The target was a bacterial DUF86 domain-containing protein: MEADQLGRLRDILEAARLIARYVANTSENAFLGDTQKQDAVIRRLEIIGEATAHLNENTRREVPALPFRKMRGMRNIVAHEYANVNLKIVWEVATVHVPEVCAALEQFFARQEE

The starting binder was a nanobody: QVQLVESGGGLVQAGGSLRLSCAASGFDFDESIMRWYRQAPGKEREWVAAIVNYNGRTYYADSVKGRFTISRDNAKNTVYLQMNSLKPEDTAVYYCNVLEFSPRGYVAKYWGQGTQVTVSA

The site was mostly helical, spanning target Leu6 to Arg17 and the C-terminal helix around Glu106, Phe109 and Ala110, with the tail beyond it. Numbering runs sequentially along each chain rather than by an antibody scheme. Every structure and effect described here was computed, not measured. Each design made one swap in the template, the best nanobody up to that point.

## Design 1: position 59

In CDR2, tyrosine 59, which rested against target Gln107 and Ala110, was changed to phenylalanine. The swap was expected to enhance affinity and became part of the template. The ring now also reached target Glu106, while binder Arg57 engaged target Ala103 and binder Ile33 met target Phe109. Losing the hydroxyl may have let the surfaces settle closer.

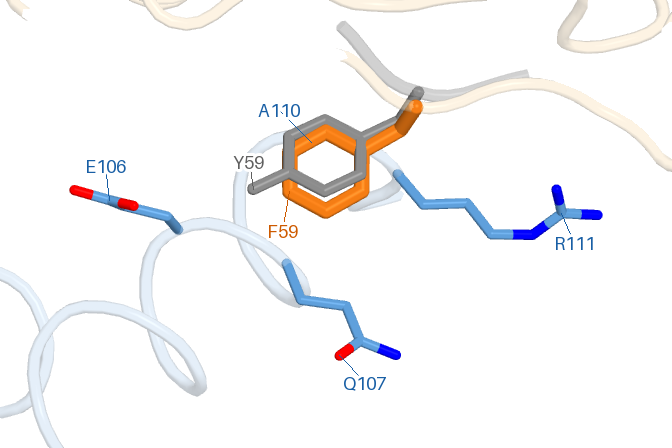
Tyrosine 59 (gray) to phenylalanine (orange), with target Glu106, Gln107, Ala110 and Arg111 (blue). Throughout, dashed lines are the polar contacts of just the one model drawn; the text counts only contacts that most of the models share.

## Design 2: position 56

Glycine 56, a CDR2 residue with no lasting target contact, became aspartate. Affinity was expected to fall. Aspartate found no partner either, and binder Tyr106 lost touch with target Ala3. The contacts offered little explanation, though the turn may favor glycine's flexibility.

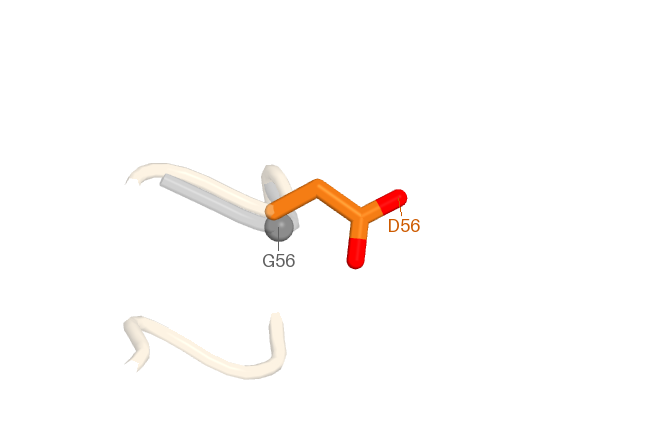
Glycine 56 to aspartate, with no target residue near enough to draw.

## Design 3: position 59

Swapping phenylalanine 59 to valine removed the ring lying across target Glu106, Gln107 and Ala110. This was expected to reduce affinity. Valine reached only Ala110, and binder Arg57 lost its hydrogen bond to target Ala103. The smaller side chain probably covered too little of the helix.

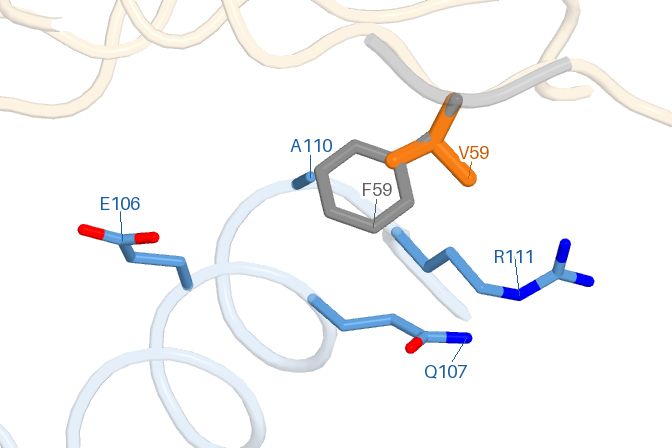
Phenylalanine 59 to valine, beside target Glu106, Gln107, Ala110 and Arg111.

## Design 4: position 54

Tyrosine 54 in CDR2, which touched target Arg17 and Glu106 and hydrogen-bonded to the latter, became phenylalanine. The prediction was reduced affinity. The ring lay against target Arg17 and Arg21 but left Glu106, suggesting that the hydroxyl had tied it to the C-terminal helix.

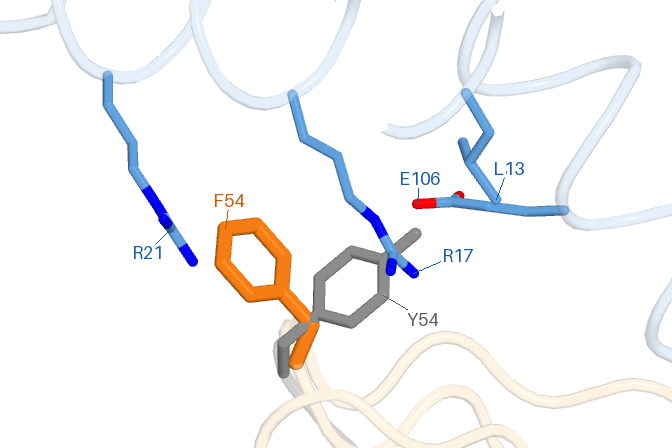
Tyrosine 54 to phenylalanine, among target Leu13, Arg17, Arg21 and Glu106.

## Design 5: position 54

Changing tyrosine 54 to glutamate put an acid where the ring had bridged target Arg17 and Glu106. It was expected to reduce affinity. Glutamate formed a salt bridge with target Arg21, but the missing ring and repulsion from nearby Glu106 probably outweighed it.

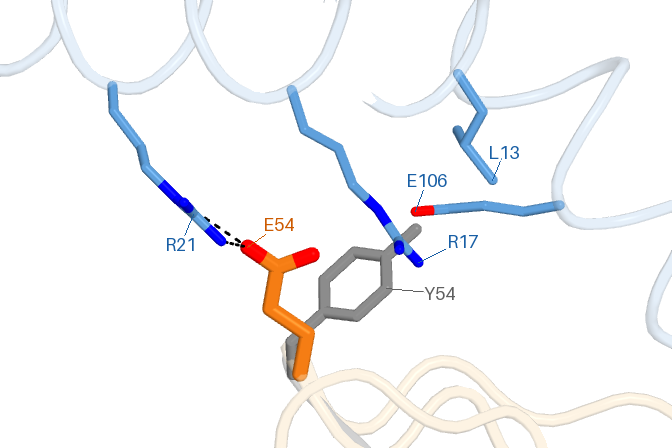
Tyrosine 54 to glutamate, with target Leu13, Arg17, Arg21 and Glu106.

## Design 6: position 54

Tyrosine 54 to arginine replaced the same bridge with a positive side chain. A large reduction in affinity was expected. Arginine lay against target Arg17, where like charges probably repelled, and neither it nor binder Phe59 touched target Glu106.

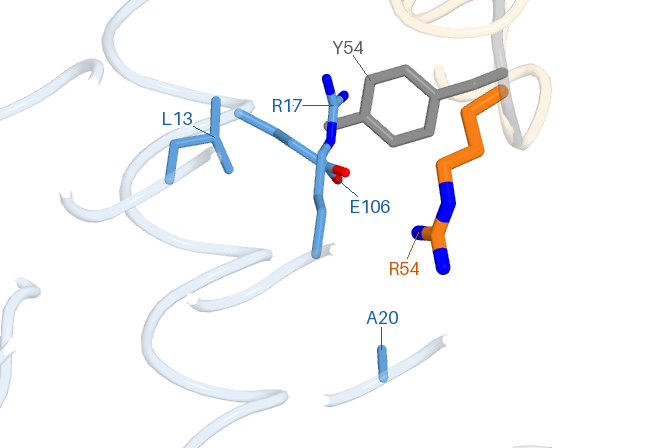
Tyrosine 54 to arginine, near target Leu13, Arg17, Ala20 and Glu106.

## Design 7: position 31

Glutamate 31 in CDR1, the salt-bridge partner of target Arg17, became tyrosine. This was expected to reduce affinity. The new residue hydrogen-bonded to target Arg21 and, through its backbone, to Arg17, while binder Tyr54 let go of target Glu106. Those bonds apparently did not repay the losses.

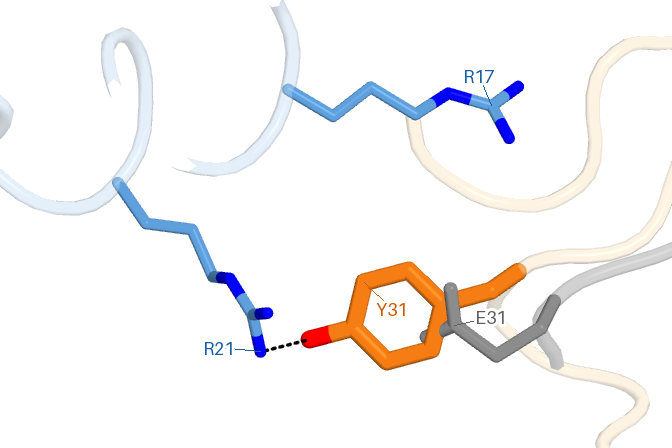
Glutamate 31 to tyrosine, with target Arg17 and Arg21.

## Design 8: position 50

Alanine 50 in CDR2 sat against target Ala110 and was swapped to methionine. Affinity was expected to drop sharply. The nanobody could no longer be placed reliably, perhaps because the spot where two alanines met had no room for a long side chain.

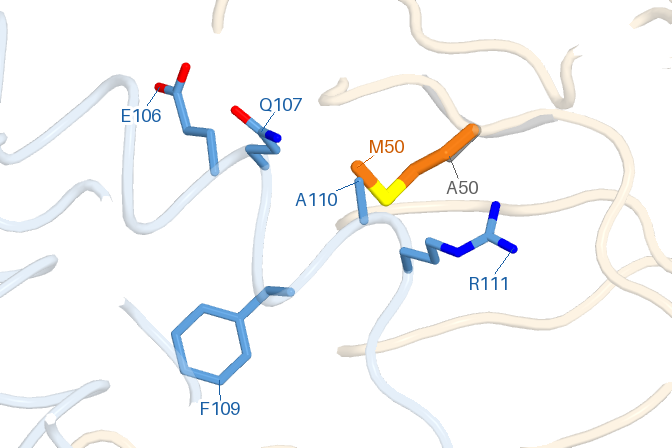
Alanine 50 to methionine, overlaid on the template's pose near target Phe109, Ala110 and Arg111.

## Design 9: position 99

Leucine 99 in CDR3, which leaned on target Phe109, became tyrosine. Expected affinity was essentially unchanged, so the template kept leucine. Tyrosine retained Phe109 and reached target Gln112, but CDR3 lost contacts with target Ala3, Gly7 and Arg10. Gains and losses may have cancelled.

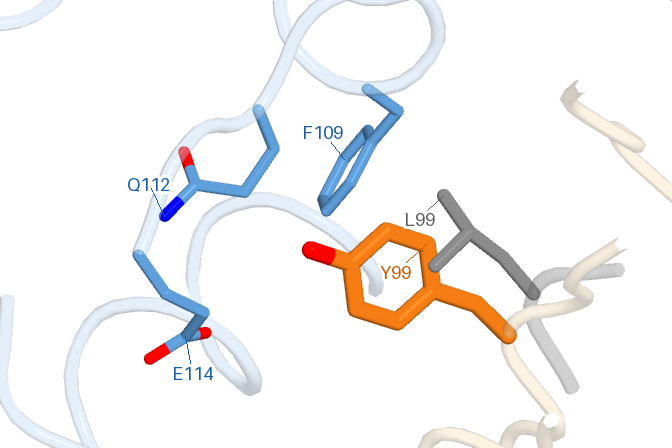
Leucine 99 to tyrosine, beside target Phe109, Gln112 and Glu114.

## Design 10: position 105

Glycine 105 in CDR3 shared a backbone hydrogen bond with target Gly7 and was changed to glutamine. Affinity was expected to stay about level, and glycine remained. Glutamine gave up the bond and only grazed target Arg10, suggesting that the bond was dispensable.

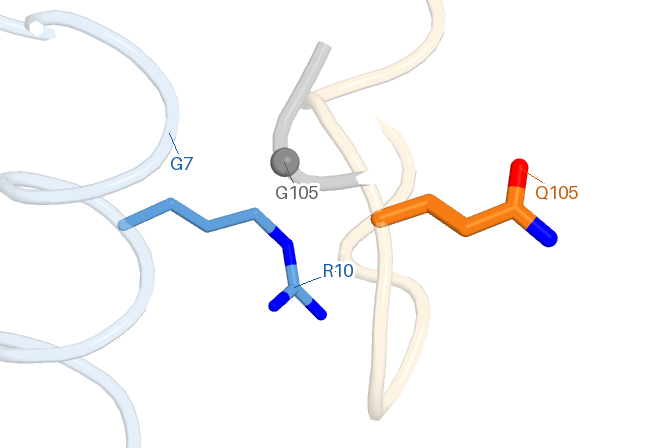
Glycine 105 to glutamine, with target Gly7 and Arg10.

## Design 11: position 35

Arginine 35 in CDR1, which hydrogen-bonded to the backbone of target Phe109 and Gln112 and touched Ala110, became methionine. The swap was expected to reduce affinity greatly. No dependable binding arrangement emerged. Arginine can donate hydrogen bonds to carbonyls exposed at a helix end, and methionine's inability to do so was the likely cause.

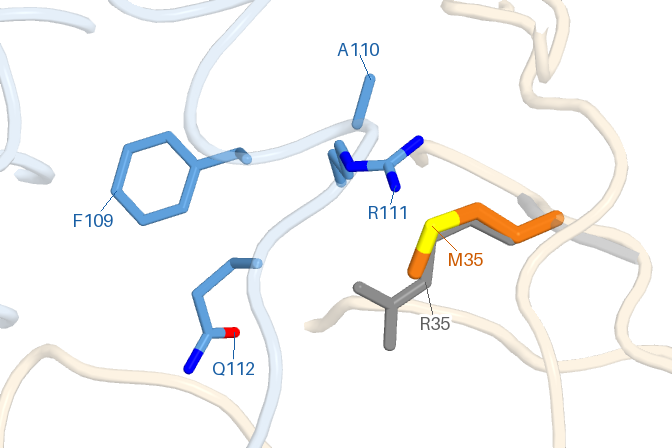
Arginine 35 to methionine, overlaid on the template's pose with target Phe109 through Gln112.

## Design 12: position 54

Tyrosine 54 to aspartate exchanged the ring between target Arg17 and Glu106 for a short acid. Predicted affinity fell steeply, and the nanobody's placement became uncertain. All the replacements tried here suggested that spanning these opposite charges took both ring and hydroxyl.

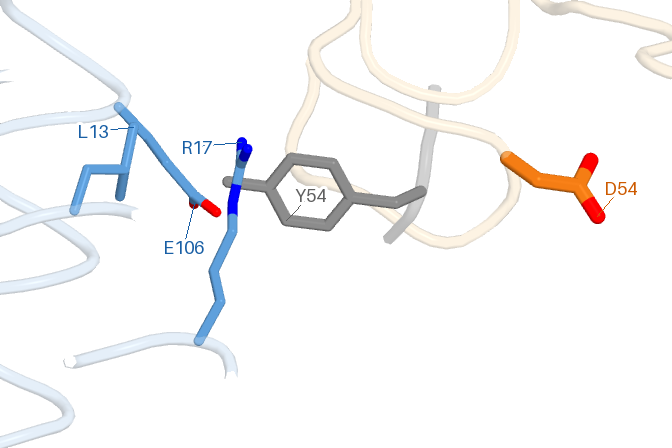
Tyrosine 54 to aspartate, near target Leu13, Arg17 and Glu106.

## Design 13: position 105

Glycine 105, with its backbone bond to target Gly7, was next swapped to histidine. Enhanced affinity was expected, and this design became the template. Histidine hydrogen-bonded to target Asp11 instead, and the backbone of binder Phe101 bonded to target Arg10. Engaging Asp11, which glutamine had not done, probably made the difference.

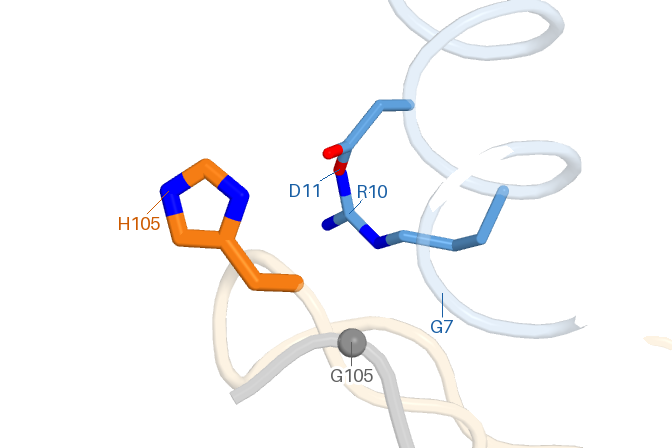
Glycine 105 to histidine, with target Gly7, Arg10 and Asp11.

## Design 14: position 59

Phenylalanine 59, spread over target Glu106, Gln107 and Ala110, became histidine. This was expected to reduce affinity. Like valine, histidine kept only Ala110, while binder Val52 parted from target Glu106 and binder Arg57 from target Ala103. The patch seemed to prefer a large, nonpolar ring.

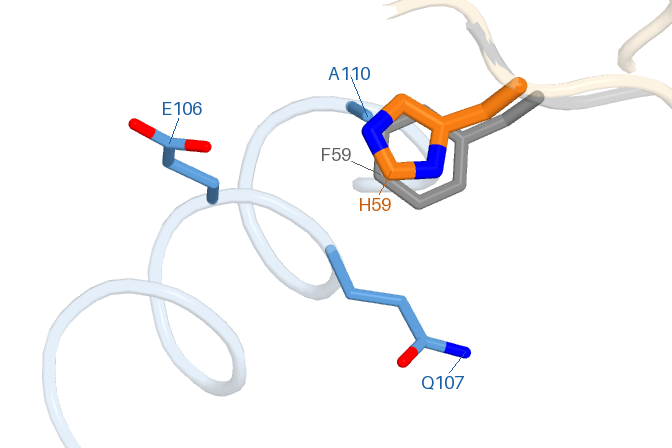
Phenylalanine 59 to histidine, beside target Glu106, Gln107 and Ala110.

## Design 15: position 103

Proline 103 in CDR3, which made no consistent target contact, was changed to serine. The swap was expected to enhance affinity and was carried forward. Serine's backbone hydrogen-bonded to target Arg10, although binder Ile33 left target Phe109. Removing proline's rigid ring may have freed the loop to make that bond.

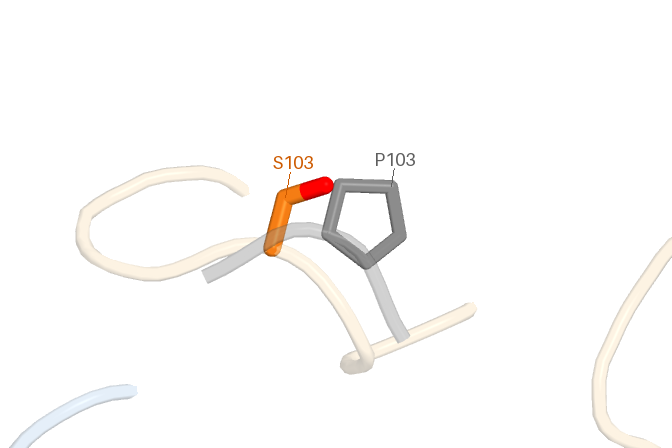
Proline 103 to serine, with no target residue close enough to show.

## Design 16: position 57

Arginine 57 in CDR2, salt-bridged to target Glu106 and hydrogen-bonded to the backbone of target Ala103, became tyrosine. A reduction in affinity was expected. Tyrosine merely brushed Glu106, pointing to the lost charge pair as the likely cost.

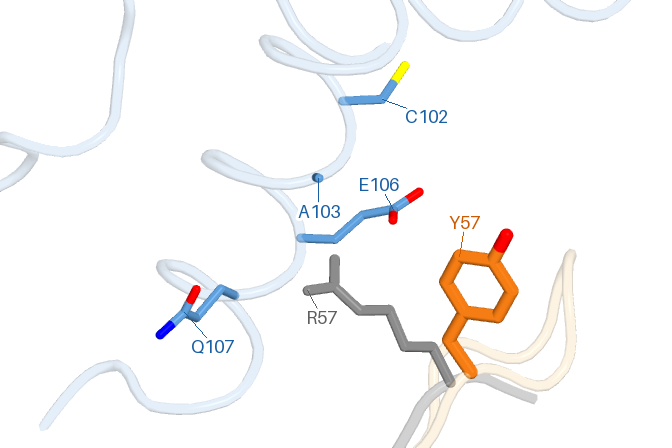
Arginine 57 to tyrosine, with target Cys102, Ala103, Glu106 and Gln107.

## Design 17: position 97

Asparagine 97, at the base of CDR3 and without a stable target contact, was swapped to proline. This was expected to reduce affinity severely. The modelled complex was too uncertain to supply contacts, but proline may have distorted the strand supporting the loop.

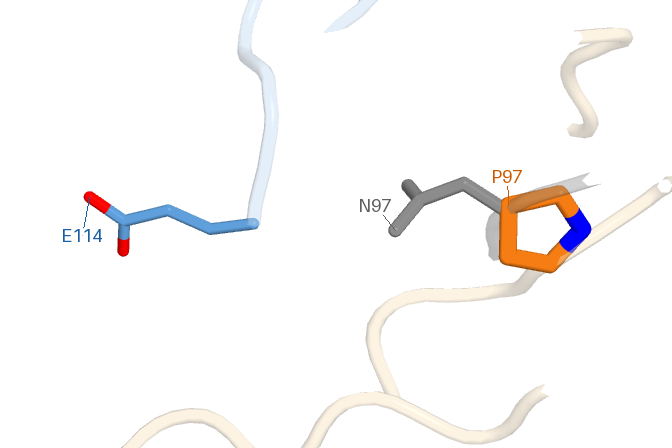
Asparagine 97 to proline, with target Glu114.

## Design 18: position 57

Arginine 57, which held target Ala103 and Glu106, became lysine. Little change in affinity was expected, and the template kept arginine. Lysine lost Ala103 but preserved the Glu106 salt bridge. Set beside the tyrosine result, this suggested that positive charge mattered most here.

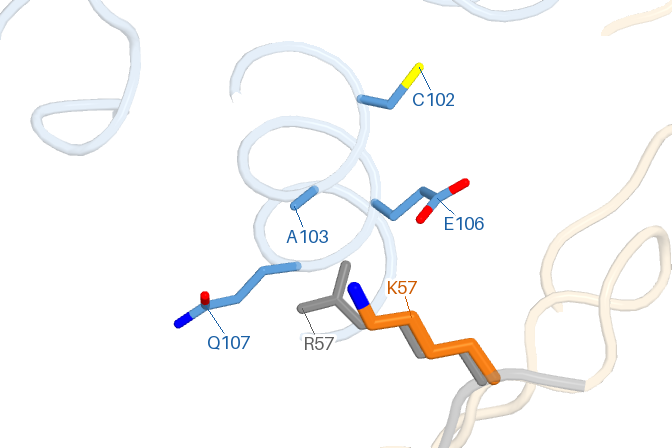
Arginine 57 to lysine, near target Cys102, Ala103, Glu106 and Gln107.

## Design 19: position 106

Tyrosine 106 in CDR3, only lightly in contact with target Gly7 and Arg10, became glycine. Much lower affinity was expected. The light contacts persisted, but binder His105 lost a backbone bond to target Asp11, and binder Tyr54 separated from target Glu106. The ring may have supported the interface indirectly by shaping CDR3.

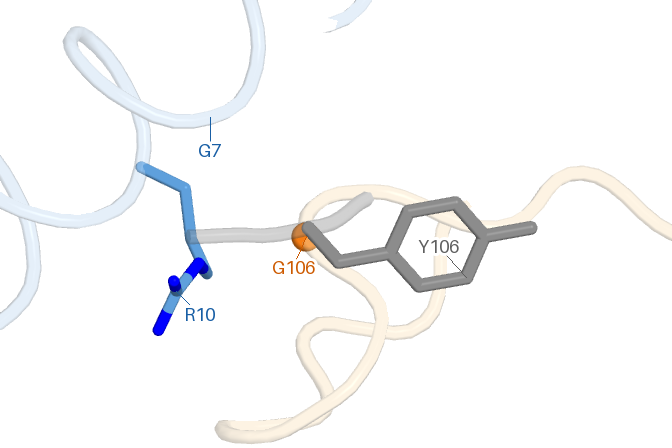
Tyrosine 106 to glycine, with target Gly7 and Arg10.

## The resulting nanobody

Design 15 was the best overall, combining tyrosine 59 to phenylalanine, glycine 105 to histidine and proline 103 to serine. Together, these swaps were expected to enhance affinity greatly over the start.

Its sequence was: QVQLVESGGGLVQAGGSLRLSCAASGFDFDESIMRWYRQAPGKEREWVAAIVNYNGRTFYADSVKGRFTISRDNAKNTVYLQMNSLKPEDTAVYYCNVLEFSSRHYVAKYWGQGTQVTVSA

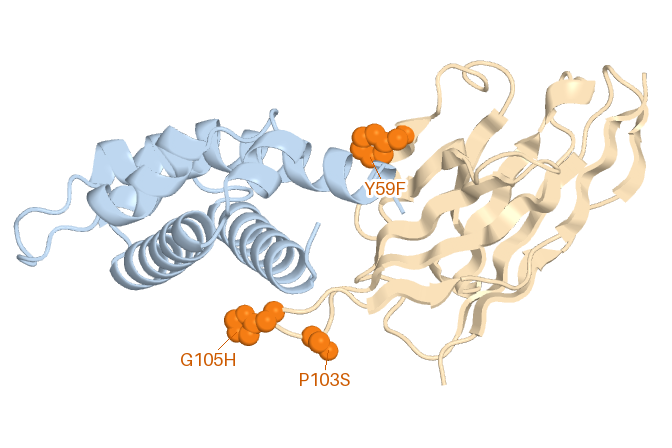
The final complex, with the target pale blue, the binder pale orange and the changed side chains as orange spheres.

Along the target's C-terminal helix, the predictions favored a binder with a nonpolar ring at 59, a small residue at 50 opposite target Ala110, and arginine at 35 to grip the backbone. Around target Glu106 and Arg17, they favored tyrosine at binder position 54, a positive charge at 57 and glutamate at 31. In CDR3, they preferred histidine at 105 facing target Asp11 and serine over proline at 103, while either leucine or tyrosine at 99 could cover target Phe109.

The predictions argued against charge at binder position 54, bulk at 50 and smaller side chains at 59. They also disfavored aspartate at 56, proline at 97 and glycine at 106, positions that had little direct contact with the target but may have held the binding loops in shape.